The target is the bacterial ribonuclease VapC.

Target sequence: MVRALFDTNILIDYLSGILQAKKELAHYEYRAISTITWMEVMVGAQPDDEAAIRGWLASFDVLELDSQIADRAVAIRRTKKLRLPDAIVRATAQVHSLLLVSRNTKDFSADEPGIRVPYKV

Starting nanobody, numbered sequentially along the chain: EVQLVESGGGLVQPGGSLRLSCAASGFSSRHGTLAWFRQAPGKEREFVAESFLEGQTFYGASVVGRFTMSRDDSKNTVYLQMNSLRAEDTAVYYCAAWPPPSTPRFYAYWGQGTLVTVSS

Predicted complex (target, then binder):
């Protein structure tokens, strides 16, 4: 059973009605997001949608940014040219041994262990 | 005009079962996504289940294994079979619709809700 952590772009695709994102999310029984992703989704939520989106986000395991993840994110930022939010997302997946599912091919290579790029839009 | 009408709520003892229905009009269940949300007193709204294209279903973690969502597209109706009910399942249950084509409004249409009370 594959346990996955989803990057923000997958959740935004789902919220935009993109069928490939719906199918990708439905493939996993355990689904996680970082607090970065939670925040990025909520920043974009319109007032009329906020309660429903918040309720939907609660169906994910929202993984807190703790000191272990922070230390890993610093190391990633120093060795790869990732912006800090992306480094935190990557670190969250690494610390929790989760498959990182993302469409961000500029920053996350499908060739790297633990990264999945599920579709193109 | 899209309308969603929930029914089937009531009082049930812990361990019991209930079946909720949501009849949709002005919206085709074949081509859209229908969902159940719930809201307990003093709590935030919680996603329960959704049914989308090809009859695929997606459940919230708190109800997996106990609740089953189904649909009858000939009646434009979705159901939520709730088994092994617990006190924490007490809530107003809402039907919601996210119709095609992909309007950016996440679940734009909502029913009035049906109350489920799980109590001894």
């Amino acid at each position: 059973m594959v346990r996955a952590l989803f990057d923000t772009n997958i959740l935004i695709d789902y919220l935009s009605g993109i069928l490939q994102a719906k199918k990708e999310l439905a493939h996993y029984e355990y689904r996680a997001i970082s607090t970065i992703t939670w925040m990025e989704v909520m920043v974009g939520a319109q007032p009329d949608d906020e309660a429903a989106i918040r309720g939907w986000l609660a169906s994910f395991d929202v993984l807190e940014l703790d000191s272990q993840i922070a230390d890993r994110a610093v190391a990633i930022r120093r060795t790869k040219k990732l912006r800090l939010p992306d480094a935190i997302v990557r670190a969250t997946a690494q610390v929790h041994s989760l498959l990182l599912v993302s469409r961000n091919t500029k920053d996350f290579s499908a060739d790297e262990p633990g990264i999945r790029v599920p579709y193109k839009v | 005009e899209v309308q969603l009408v929930e029914s089937g709520g009531g009082l049930v003892q812990p361990g019991g079962s209930l079946r909720l229905s949501c009849a949709a009009s002005g919206f085709s269940s074949r081509h859209g996504t229908l969902a159940w949300f719930r809201q307990a007193p003093g709590k935030e709204r919680e996603f329960v289940a959704e049914s989308f294209l090809e009859g695929q279903t997606f459940y919230g973690a708190s109800v997996v294994g106990r609740f089953t969502m189904s649909r009858d597209d000939s009646k434009n109706t979705v159901y939520l079979q709730m088994n092994s009910l617990r006190a924490e399942d007490t809530a107003v249950y809402y039907c919601a619709a996210w119709p095609p084509p992909s309007t950016p409004r996440f679940y734009a249409y909502w029913g009035q809700g049906t109350l489920v009370t799980v109590s001894s």

All structures and binding effects here are computed estimates that only experiments could confirm.

Q: What does G32Y+F58L+F106L do to the nanobody? Gly32 in CDR1 has no stable contact, Phe58 in CDR2 lies against the target's Arg31 and Trp56, and Phe106 in CDR3 meets its Tyr14, Leu15, Ala52, Ile53 and Trp56.

A: The combination is predicted to be helpful and becomes the current lead. Leu58 meets the target's Leu25, Ala26 and Arg31, while Leu106 sits against Leu15 and Ile53 and forms a backbone hydrogen bond with Asp49. Tyr32 makes no lasting contact. Smaller hydrophobic side chains may fit these helices better, though no substitution is tested alone.

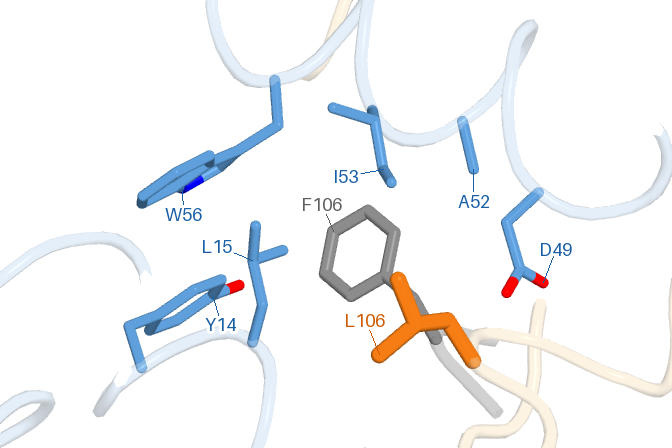
F106L near the target's Leu15, Asp49 and Ile53, with the old side chain gray, the new one orange and target residues blue. In every panel, a dashed line is a polar contact in that particular model; only those that persist from model to model count as bonds in the text.

Q: How does L53S+P101G fare? Leu53 in CDR2 rests on the target's Leu19, and Pro101 in CDR3 has no regular partner.

A: This variant is expected to be a stronger binder and takes over as the current lead. Neither new residue holds a contact, but the binder's Tyr107 gains a hydrogen bond to the target's Tyr14. Glycine may let CDR3 settle differently.

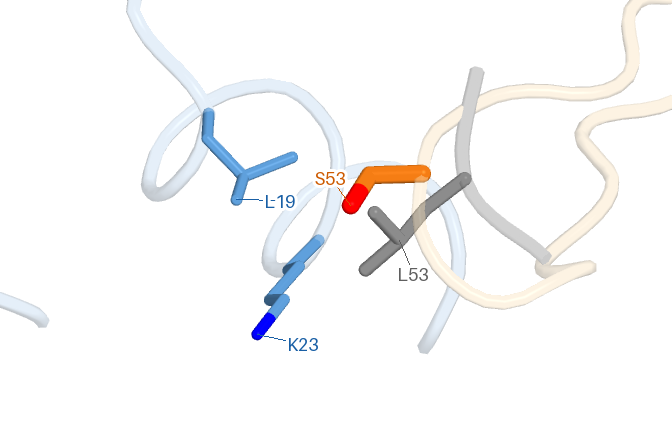
L53S with the target's Leu19 and Lys23.

Q: What about E50D+F52Y+L58M+P104Y? In CDR2, Glu50 hydrogen-bonds to the target's Tyr14, Phe52 covers its Leu19, Lys22, Lys23 and Ala26, and Leu58 meets its Leu25, Ala26 and Arg31. Pro104 in CDR3 grazes its Asp49.

A: The set is predicted to be very harmful. The shorter Asp50 keeps the hydrogen bond but stops resting against Tyr14, Tyr52 loses Ala26, and Tyr104 finds no partner. Met58 adds the target's Tyr14 and Trp56, so a wider reach does not guarantee a better design.

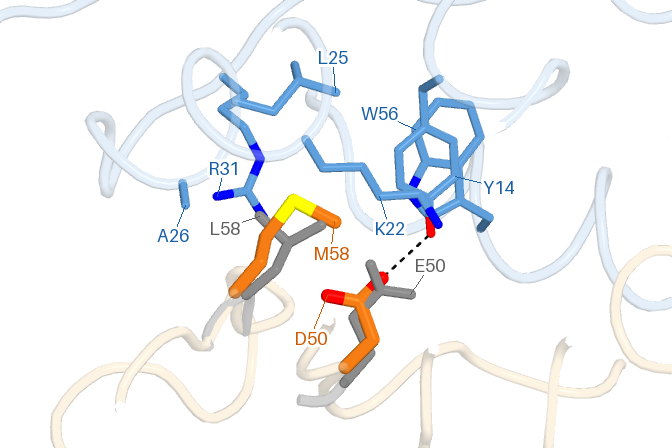
L58M and E50D with the target's Tyr14, Leu25, Arg31 and Trp56.

Q: What follows from W98R+R105P, both in CDR3? Trp98 lies across the target's Tyr14, Leu15, Gly17 and Lys22, and Arg105 skims its Asp49.

A: A much weaker binder is expected. Arg98 hydrogen-bonds to the backbone of Tyr14 but gives up the ring's broad contact, and Pro105 only brushes the target's Asp48 and Asp49. The binder's Thr33 also loses its hydrogen bond to Lys22, perhaps disturbed by the added positive charge.

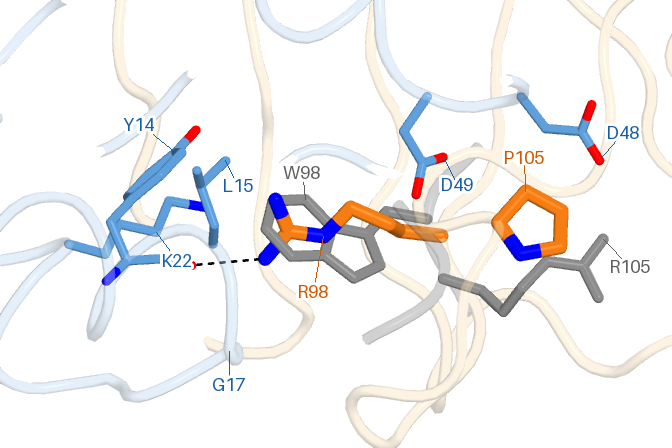
W98R and R105P with the target's Tyr14, Lys22 and Asp49.

Q: How does T33D+P99R+R105P compare? Thr33 in CDR1 hydrogen-bonds to the target's Lys22, Pro99 in CDR3 holds no contact, and Arg105 skims the target's Asp49.

A: It is predicted to be strongly harmful. The binder's Asp33 and Glu54 form salt bridges with Lys22, while its Phe52 shifts from the target's Leu19 and Lys23 to Tyr14. Arg99 and Pro105 add little. These contacts do not explain the drop.

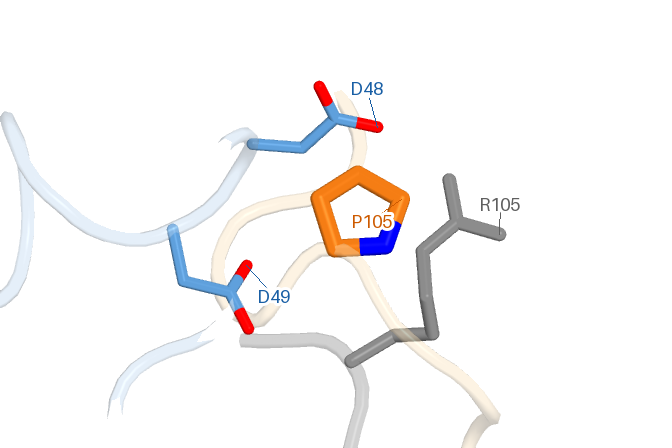
R105P beside the target's Asp48 and Asp49.

Q: What happens with Q56D+L106R? Gln56 in CDR2 leans on the target's Lys23, and Leu106 sits among its Leu15, Asp49 and Ile53.

A: The variant is expected to be a weaker binder. Arg106 makes a salt bridge with Asp49 and a hydrogen bond to the backbone of Leu15, but leaves Ile53. Asp56 hardly reaches Lys23. The new polar bonds may not repay the lost hydrophobic contact.

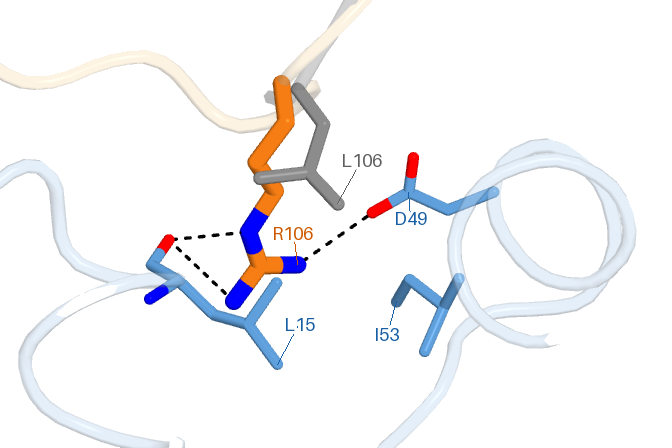
L106R with the target's Leu15, Asp49 and Ile53.

Q: And S53G+Y59N+Y107S? In CDR2, Ser53 has no partner and Tyr59 makes a backbone hydrogen bond with the target's Arg31. Tyr107 in CDR3 hydrogen-bonds to the target's Tyr14.

A: Together they are predicted to be very harmful. Asn59 keeps the backbone bond and Gly53 stays free, but Ser107 loses Tyr14, and the binder's Trp98 comes away from the target's Tyr14, Leu15 and Gly17. The ring at 107 may help brace CDR3.

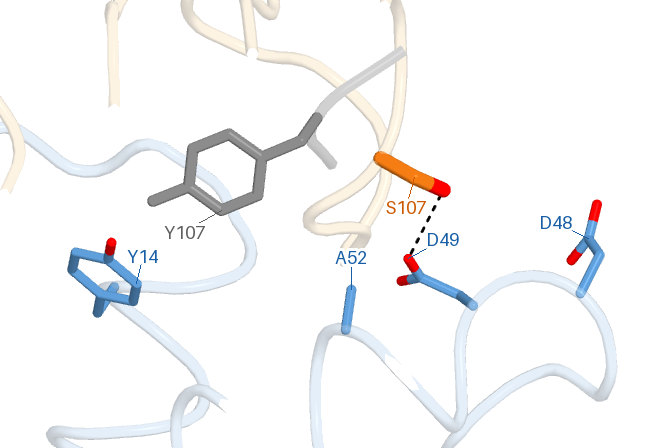
Y107S with the target's Tyr14, Asp49 and Ala52.

Q: What comes of R30S+Q56G+W98R+P100Y? Arg30 in CDR1 and Pro100 in CDR3 hold no contacts, Gln56 leans on the target's Lys23, and Trp98 spans its Tyr14, Leu15, Gly17 and Lys22.

A: Expect a far weaker binder. The variant cannot be placed reliably on the target, so its contacts are unknown. Trading the tryptophan for a positive charge near Lys22 is one plausible cause.

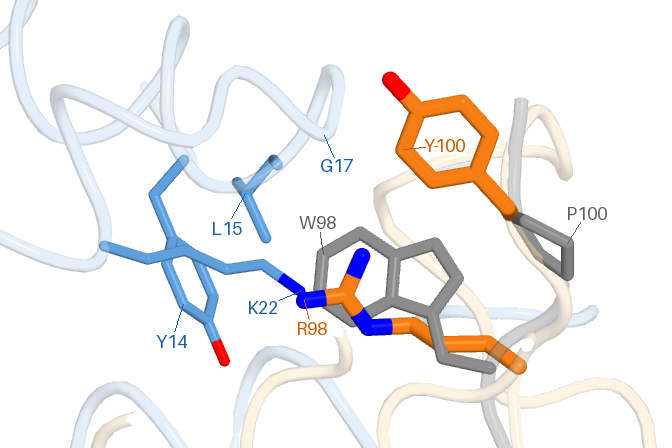
W98R and P100Y, overlaid on the earlier design's pose, with the target's Tyr14, Leu15 and Lys22.

Q: What is the effect of W98K+S102Y? Trp98 covers that same target patch around Tyr14, and Ser102 in CDR3 has no stable contact.

A: The pair is predicted to be severely harmful, and no dependable binding position emerges. Lysine likewise brings a positive charge toward the target's Lys22, though the bulk of Tyr102 could also matter.

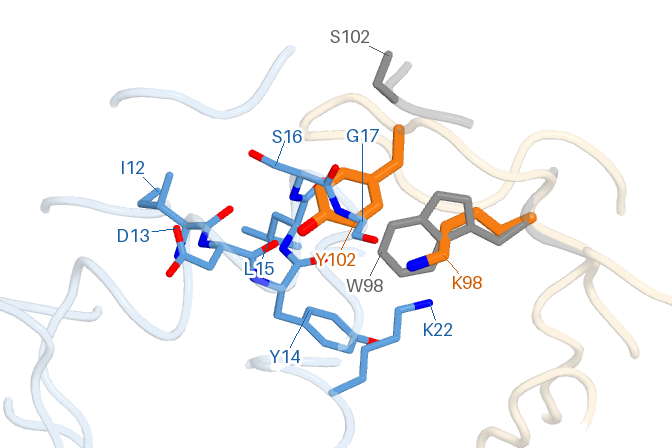
W98K and S102Y, overlaid on the earlier design's pose, with the target's Tyr14, Ser16 and Lys22.

Q: Where does W98R+L106F lead? Trp98 and Leu106 both touch the target's Leu15, with Trp98 also on its Tyr14, Gly17 and Lys22, and Leu106 on its Asp49 and Ile53.

A: This is expected to be a much weaker binder, again with uncertain placement. Restoring the original phenylalanine apparently cannot make up for the lost tryptophan.

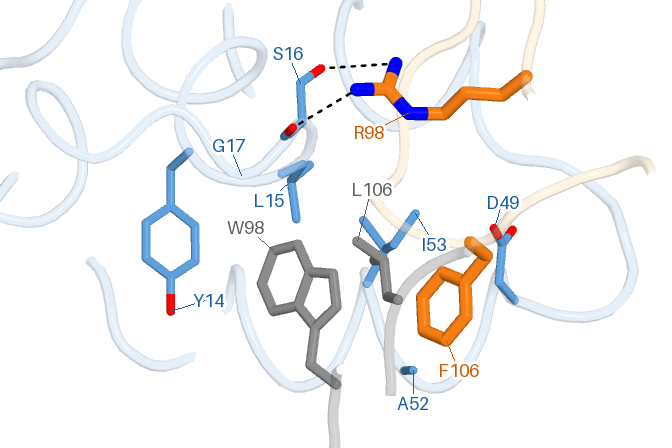
L106F and W98R with the target's Tyr14, Leu15 and Ile53.

Q: What does T33D+L34M+W98R+R105P do? Thr33 hydrogen-bonds to the target's Lys22, and its CDR1 neighbor Leu34 has no partner. Trp98 covers the target patch around Tyr14, and Arg105 skims the target's Asp49.

A: The combination is predicted to be helpful and becomes the current lead. Arg98 rests on Tyr14 and hydrogen-bonds to its backbone. It lies close to the like-charged Lys22, which now forms salt bridges with the binder's Asp33 and Glu54. Met34 makes no lasting contact, and Pro105 just grazes Asp49.

Only T33D+L34M separates this from the much poorer W98R+R105P variant. The acids plausibly offset the charge of Arg98, but Met34 may also contribute by supporting the fold.

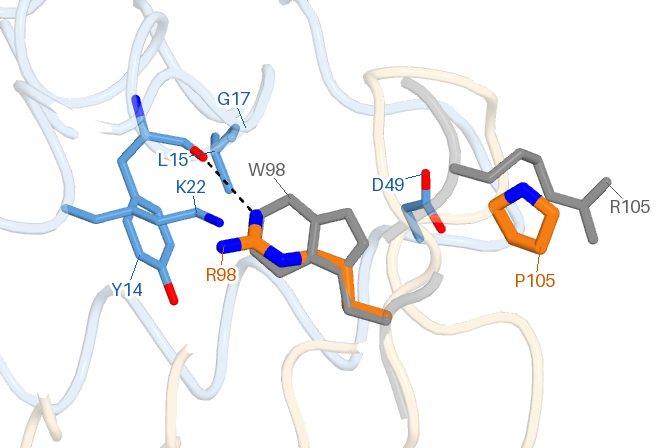
W98R and R105P with the target's Tyr14, Lys22 and Asp49.

Q: How does H31N+Q56G+P99R fare? His31 in CDR1 and Pro99 hold no contacts, while Gln56 touches the target's Lys23 and Ala26.

A: It is predicted to be harmless but no gain, so the current lead stays. None of the new residues engages the target, although the binder's Arg98 and Gly101 gain hydrogen bonds to the backbone of the target's Leu15 and Ser16, respectively. Gln56 seems dispensable, or its loss is offset.

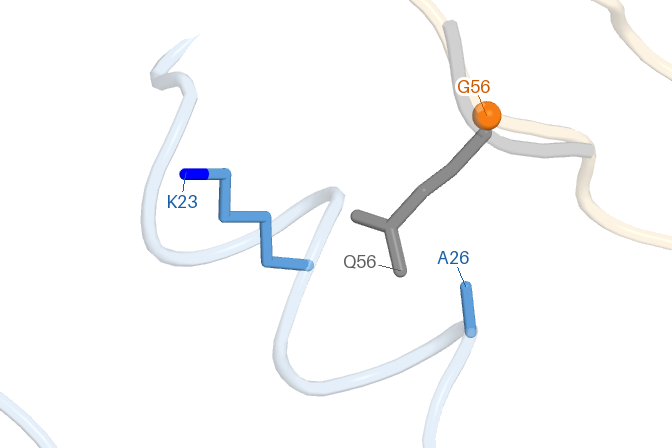
Q56G with the target's Lys23 and Ala26.

Q: What about H31N+P104G? His31 has no partner, and Pro104 only brushes the target's Asp49.

A: Predicted binding is essentially unchanged, and neither substitution is kept. Gly104 brushes Asp49 just as lightly, which suggests a tolerant position at the edge of the interface.

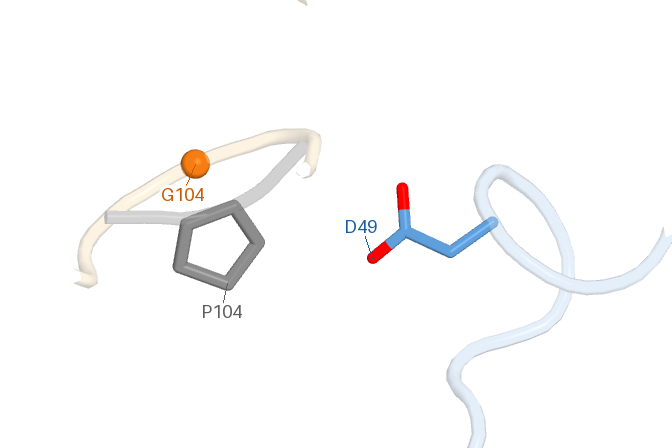
P104G beside the target's Asp49.

Q: What happens with E54N+G101Q? Glu54 in CDR2 touches the target's Leu19 and forms a salt bridge with its Lys22. Gly101 grazes its Ser16 and Gly17.

A: A far weaker binder is expected. Asn54 keeps Leu19 but loses the salt bridge, and Gln101 holds no contact. Less negative charge around Lys22 is a likely cost, and replacing glycine may also constrain CDR3.

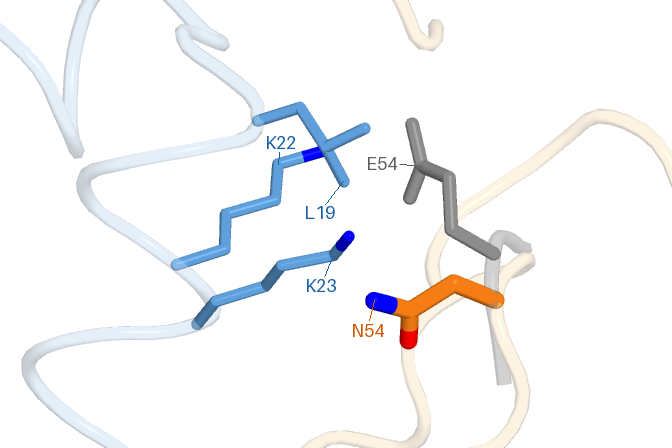
E54N with the target's Leu19, Lys22 and Lys23.

Q: What results from E50Q+F52D+E54Q? Glu50 hydrogen-bonds to the target's Tyr14, Phe52 lies against its Tyr14 and Lys22, and Glu54 meets its Leu19 and Lys22.

A: These are predicted to be very harmful, leaving no trustworthy model of the complex. Losing both glutamate charges and the aromatic ring probably undermines the grip of CDR2.

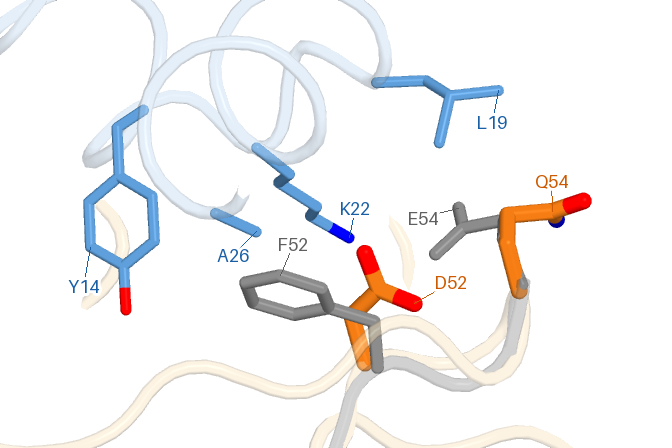
F52D and E54Q, overlaid on the earlier design's pose, with the target's Tyr14, Leu19 and Lys22.

Q: And F52D+P105H? Phe52 lies against the target's Tyr14 and Lys22, and Pro105 grazes its Asp49.

A: The variant is expected to be a much weaker binder, and its placement is unresolved. Both variants carrying Asp52 fare badly, which suggests an acid cannot stand in for the ring, though His105 may share the blame.

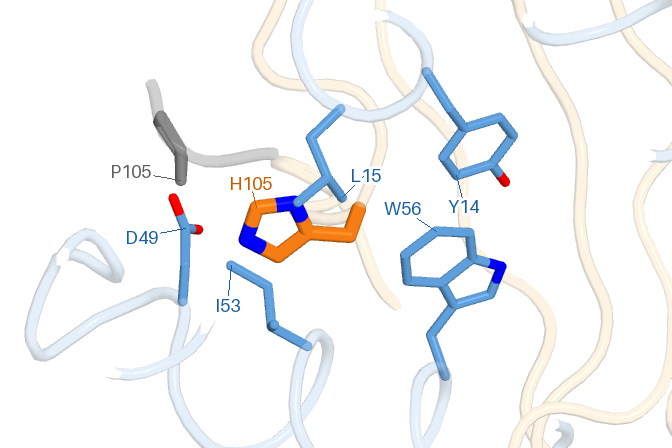
P105H, overlaid on the earlier design's pose, with the target's Leu15, Asp49 and Ile53.

Q: What does R30S+H31N change? Neither of these CDR1 residues has a stable contact with the target.

A: The pair is predicted to be harmless, without improving on the current lead. Ser30 and Asn31 also hold no contacts, which probably explains the tie.

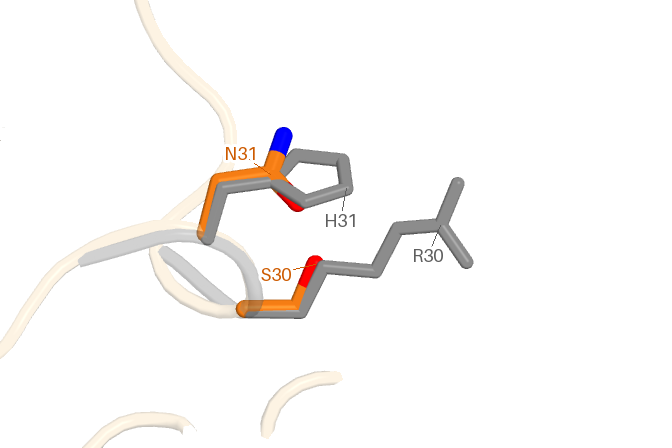
R30S and H31N, with no target residue close enough to be drawn.

The best design overall carries G32Y+T33D+L34M+L53S+F58L+W98R+P101G+R105P+F106L. It is expected to be a far stronger binder than the starting nanobody, and its interface is modelled with confidence.

Final sequence: EVQLVESGGGLVQPGGSLRLSCAASGFSSRHYDMAWFRQAPGKEREFVAESFSEGQTLYGASVVGRFTMSRDDSKNTVYLQMNSLRAEDTAVYYCAARPPGSTPPLYAYWGQGTLVTVSS

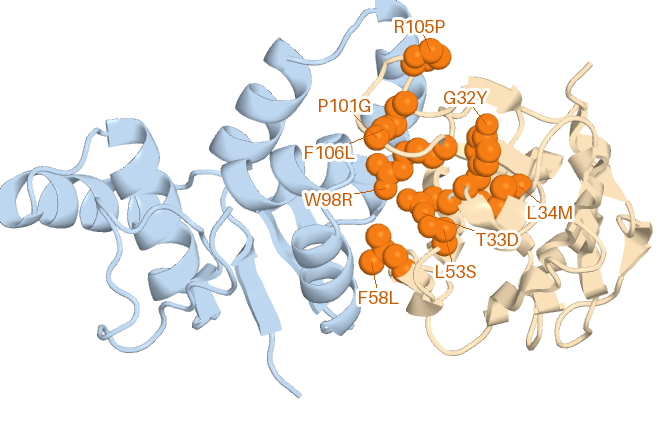
The whole final complex, with the target pale blue, the binder pale orange and side chains that differ from the start as orange spheres.

Against VapC, the predictions favor a binder that surrounds the target's Tyr14 and Lys22. The binder's Asp33 and Glu54 pair with the lysine, Glu50 hydrogen-bonds to the tyrosine, and Phe52 lies against both. Position 98 suits tryptophan, or arginine when Asp33, Met34 and Pro105 accompany it.

They also favor leucine at binder position 58, by the target's Leu25 and Ala26, and at 106, by its Leu15, along with glycine at 101 and tyrosine at 107. The framework's Phe37, Phe47 and Trp110 lie along the target helix bearing Ala52 and Trp56, and Glu44 pairs with its Arg54. Binder positions 30, 31 and 104 tolerate the small replacements tried.

The changes to avoid, judged from combined substitutions, are an uncompensated positive charge at 98, neutralizing Glu54, an acid at 52, arginine at 106 and removing the ring at 107.